The target was a PBP domain-containing protein from Novimethylophilus kurashikiensis, possibly a single domain of it: MRCRSLTVWAAVLLMGWHIAVAAGEGAIAVITTPGHGKNLKKDDLALIFKRKKVFWSDGMKIQPVNLPPANPLRQSFSLAILGATPDEMEKYWSDMYFHGISPPHVLASEEGMLRFVSDTPGAIGYVSYCRAAGRANIVMIIGANGQLLQEVPADCAD

The starting design was an 85-residue minibinder: QNYAALRAYQEGNFTPEQERALRAFLDRYPNLSKIKDRRSPEFQRPLRRFRDLLKRLFPDLADKFERMDDEQILNEYRVVKYHLE

Modelled complex:
């Protein structure tokens, strides 16, 4: 009789693990051209995407690139790294542009992001983790809650 | 004023005339970003033509494109190419 309680308990645990694994699919991969972004910190990423950090340590210009403002991944990235939505950042960029500093380039899709970062020296961008895995140089993984992840999310399995 | 024009350009919001002219350039020079010898006429001449095309198609941004260096204009080429693919 009490051994059947373990079966119910195991089902609850499996449901919990499946929920956590599904939440891992919301992870963001920060990607660079190979050779850049080793030991990149979250604060450095914020400076890069605000055009406050302009050069890699080797002197190459950093080329940050965004997805469109309405893109859900752009929204998540902006909140996690900049602490603001793209709309909330518009005054910052309008002021920067008045002083001659343009916002990052905009790519229409995650596939365009992958190609631009592959082709463009000094580039840094982001895509969903599952789209980047095995295809890009990943330098940081940001979880769905904005936390840095140390391990590869399992539910993109190959 | 110029900021609104910049945002429309960056997001690939081209008029049909702008898109047609940009596609014609990309069709003629599909591998410009892959030319290794950046001093060669095969690179320099089309890059200048692309800069001039951008200034003509986007007059509100012409001063910006004029002040860009070659690598900045080449990055604009890459972005435009990926918008239109």

The site centered on a target loop, S102 to A108, flanked by helical stretches bearing E90, W93 and Y97 and bearing R115, F116 and D119. The binder met it mainly with helices 1 and 5. All structures and binding effects described here were inferred by computation, not observed. Each mutant was compared with the parent, the best design up to that point.

N2->Y was predicted to diminish binding sharply and was discarded. Binder N2, in the loop before helix 1, had only grazed target Y97. The tyrosine rested against that ring, but binder Y3 and Q10 lost hydrogen bonds to target E90 and P104, respectively, suggesting that helix 1 had shifted.

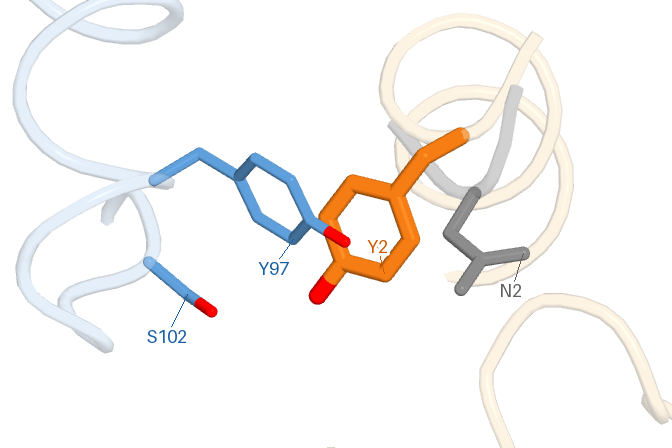
N2->Y beside target Y97 and S102, with the old side chain gray, the new one orange and target residues blue. The close-ups each come from a single predicted structure, whose polar contacts are dashed; the text goes by what most predictions agree on, which may be fewer bonds.

E76->I, in helix 5, was predicted to be harmless but brought no gain, so the parent stood. Isoleucine could not reproduce the glutamate's hydrogen bond to target H105, which therefore appeared dispensable.

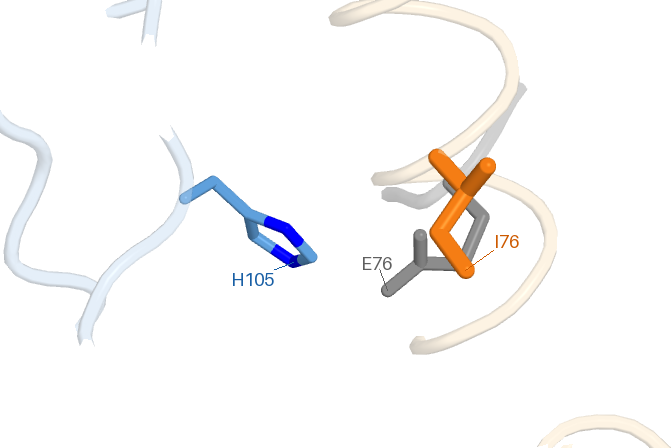
E76->I with target H105.

Q10->S left predicted affinity about level and was not kept. From helix 1, the glutamine had hydrogen-bonded to the backbone of target P103 and P104. The shorter serine lost both bonds, but its main chain bonded to that of target V106, which may have compensated.

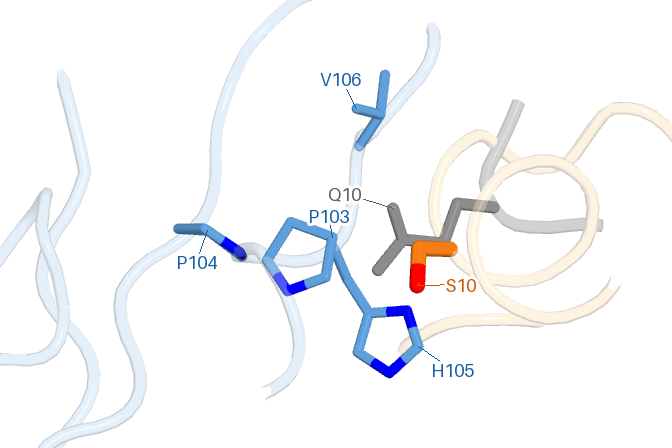
Q10->S alongside target P103 to V106.

L6->Y was expected to help, and this mutant became the parent. The helix 1 leucine had lain against target Y97 and P103; tyrosine kept both and also reached target S102. A broad, flat ring plausibly covered this patch of aromatic and proline rings more fully.

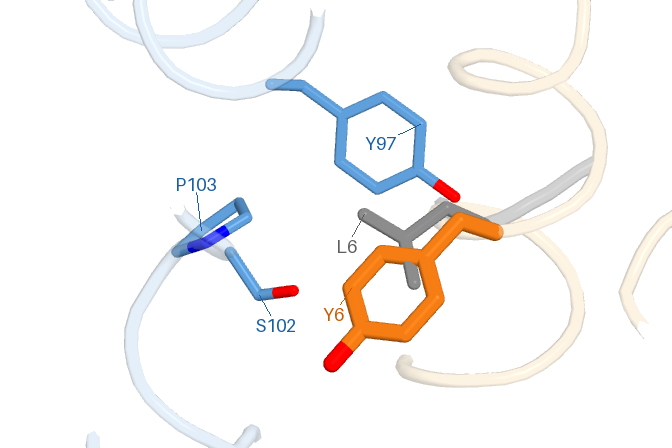
L6->Y with target Y97, S102 and P103.

Y82->W was predicted to be severely damaging and was dropped. The helix 5 tyrosine had contacted target L107, R115 and F116 and hydrogen-bonded to D119. Tryptophan retained only R115 and F116, perhaps because its larger double ring fitted the space poorly.

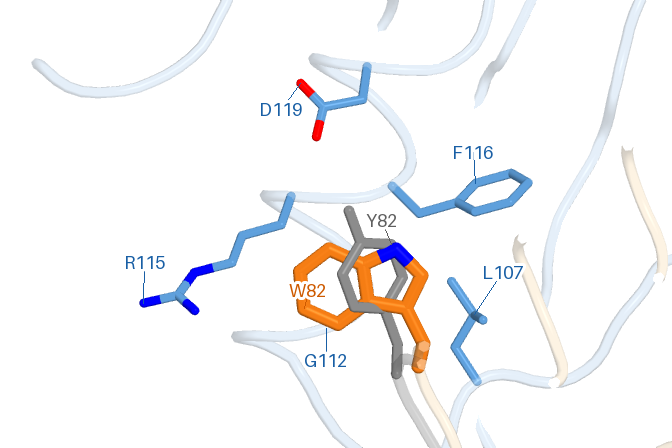
Y82->W among target L107, R115, F116 and D119.

Predicted affinity decreased with Q10->T, and the parent was retained. Threonine gave up the glutamine's bonds to the target backbone and only brushed target H105 and V106. Unlike serine, it made no replacement bond, possibly because its branched side chain hindered a close approach.

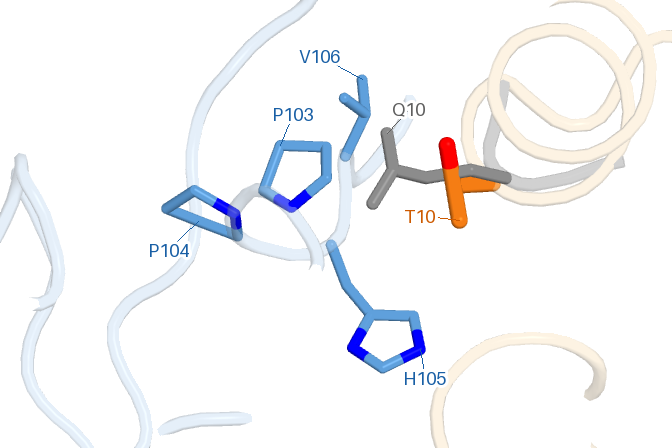
Q10->T alongside target P103 to V106.

Y3->I/V79->L was expected to hurt badly and was rejected. In helix 1, isoleucine kept contact with target W93 and Y97 and added P103, but lost S94 and E90, including the hydrogen bond made by the tyrosine hydroxyl. In helix 5, leucine stayed against target H105 but lost the valine's contact with F116. Either swap, or both, could have been responsible.

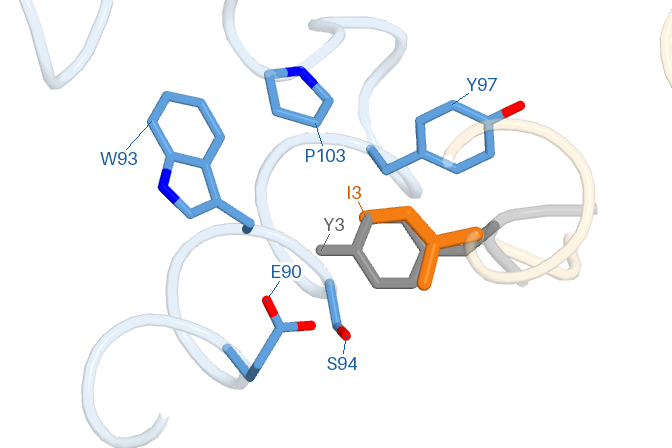
Y3->I with target E90, W93, S94, Y97 and P103.

E11->Q/K64->G was predicted to be harmful and was not carried forward. The helix 1 glutamine sat more loosely against target P69 and V106 than the glutamate had. Glycine removed the lysine's contact with target Y97 and its hydrogen bond to S102, and its flexibility may also have weakened helix 4. The two effects were not separated.

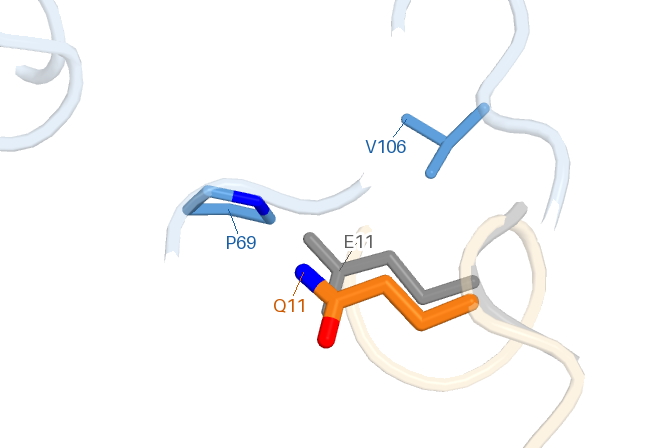
E11->Q near target P69 and V106.

Q10->N/V80->I was predicted to boost binding and became the new parent. Asparagine, one carbon shorter than glutamine, hydrogen-bonded to the backbone of target P104 and V106 rather than P103 and P104, and added contact with H105. Residue 80, in helix 5, had no lasting target contact as either valine or isoleucine. The amide's fit to the loop was the more visible explanation, although neither swap was tested alone.

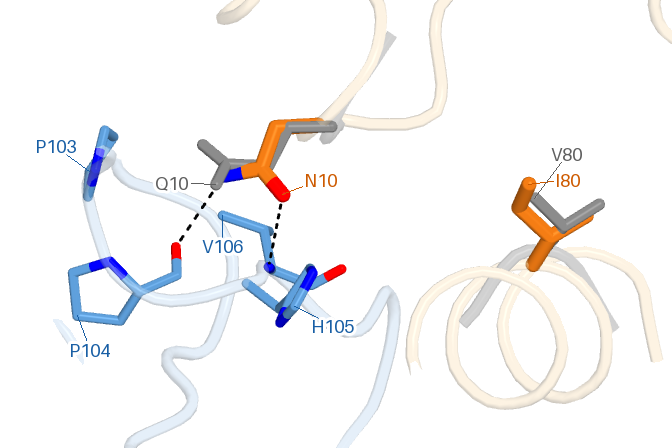
Q10->N/V80->I with target P103 to V106.

With N10->M, predicted affinity decreased, so asparagine stayed. Methionine lay against target P103 and H105, and its main chain bonded to H105 and V106, but its side chain lacked the amide. The exposed backbone of the target loop seemed better served by a compact polar partner.

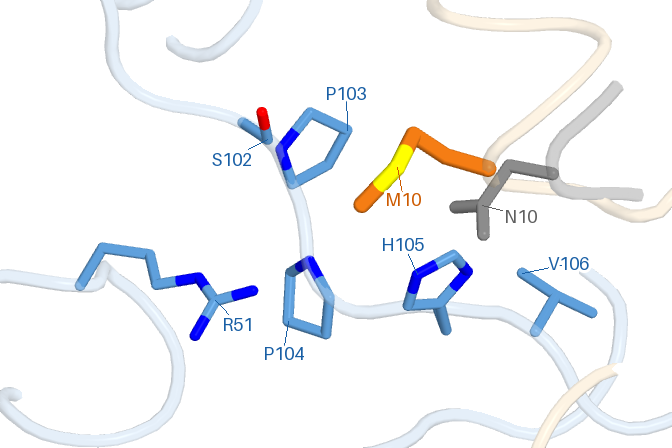
N10->M alongside target S102 to V106.

H83->N was predicted to be advantageous and was adopted into the parent. The helix 5 histidine had by then contacted only target A108. Asparagine hydrogen-bonded to the backbone of target V106 and A108 and nestled against L107 and A108. An amide can both donate and accept hydrogen bonds, which probably suited this stretch of main chain.

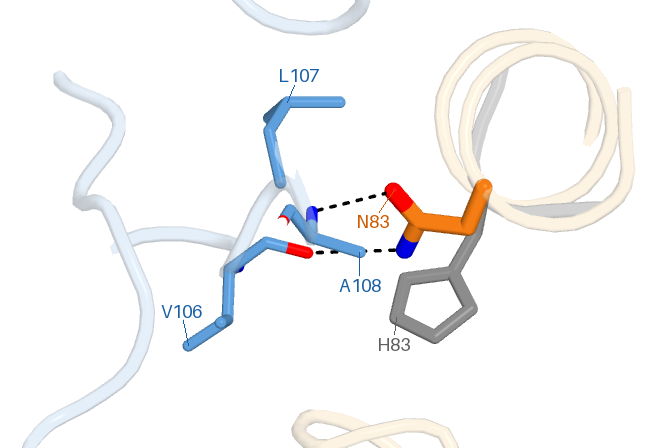
H83->N with target V106, L107 and A108.

N2->F was predicted to be tolerated, without benefit, and was not retained. Like the asparagine, phenylalanine only skimmed target Y97. Bulk alone thus seemed an unlikely cause of the predicted penalty for tyrosine here, though the parents differed.

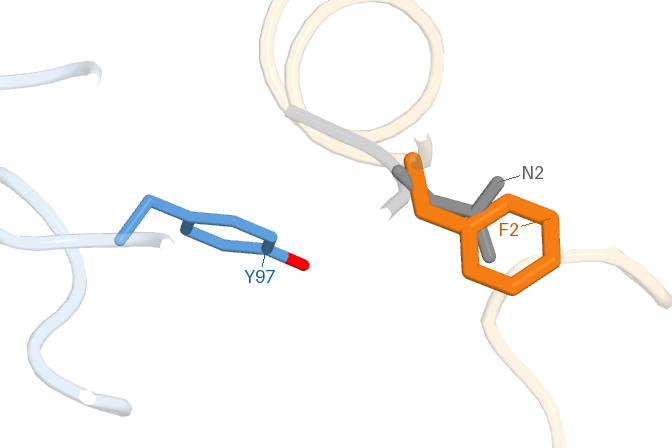
N2->F beside target Y97.

E11->A was expected neither to help nor to hurt, and the parent was unchanged. Alanine lost the glutamate's contact with target P69, which apparently mattered little. This cast suspicion on K64->G in the earlier pair, without proving it responsible.

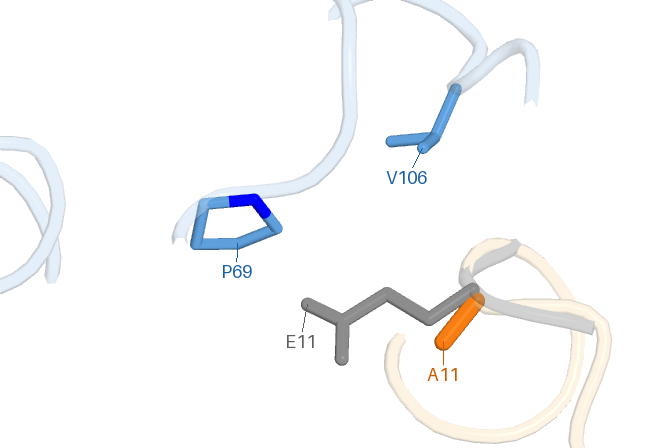
E11->A near target P69 and V106.

E11->N/Y82->F was predicted to be harmless, though no improvement, and was set aside. Asparagine only grazed target P69 and V106. Phenylalanine lost the hydrogen bond to target D119 but preserved the ring's contacts with R115, F116 and D119. Unless the swaps offset each other, ring size and shape mattered more than the hydroxyl, consistent with the tryptophan result.

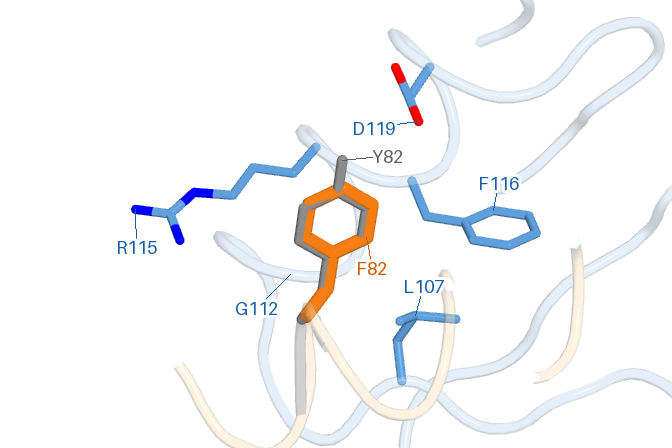
Y82->F among target L107, R115, F116 and D119.

N83->Y was predicted to diminish binding and was discarded. Tyrosine lay along target V106, L107 and A108 but made neither of the asparagine's backbone hydrogen bonds. The added bulk apparently could not replace them.

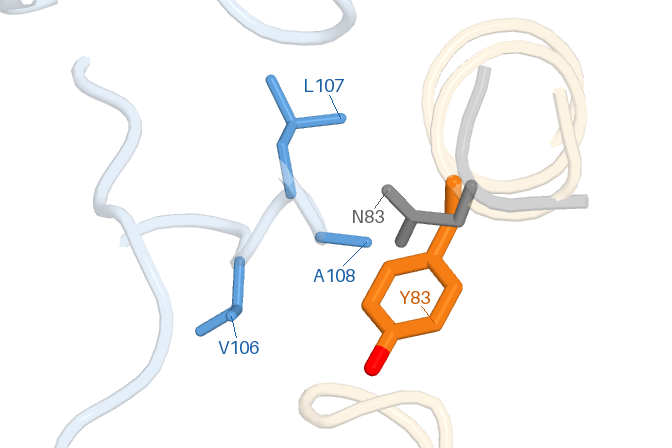
N83->Y with target V106, L107 and A108.

The best design overall carried L6->Y/Q10->N/V80->I/H83->N and was predicted to bind far better than the start, with a confidently modelled interface: QNYAAYRAYNEGNFTPEQERALRAFLDRYPNLSKIKDRRSPEFQRPLRRFRDLLKRLFPDLADKFERMDDEQILNEYRVIKYNLE

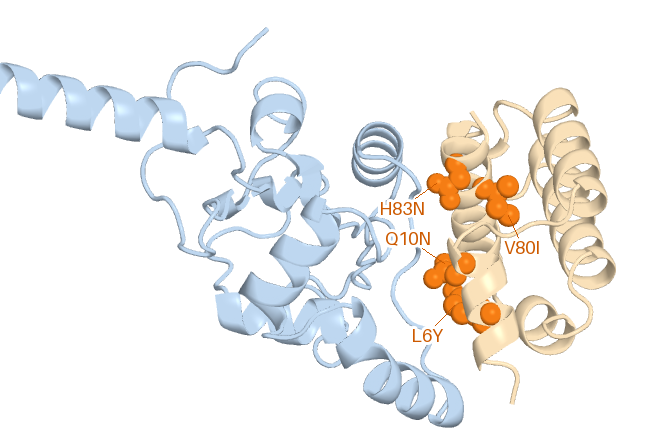
The final complex, with the target pale blue, the binder pale orange and side chains that differ from the start as orange spheres.

For this target, the predictions favored small amides at binder positions 10 and 83, hydrogen-bonding to the backbone of target P104, V106 and A108. They favored tyrosine at position 6, over target Y97 and P103, and a single aromatic ring at position 82, against target R115 and F116. Binder Y3, V79 and K64 looked worth keeping, although each was changed only within a pair, and I80 was carried along with no established role. Binder R7, R78 and E85 formed modelled salt bridges to target E90, D119 and R115, respectively, but went untested. Positions 11 and 76 appeared permissive. The swaps the predictions argued against were tyrosine at 2 or 83, threonine or methionine at 10, and tryptophan at 82.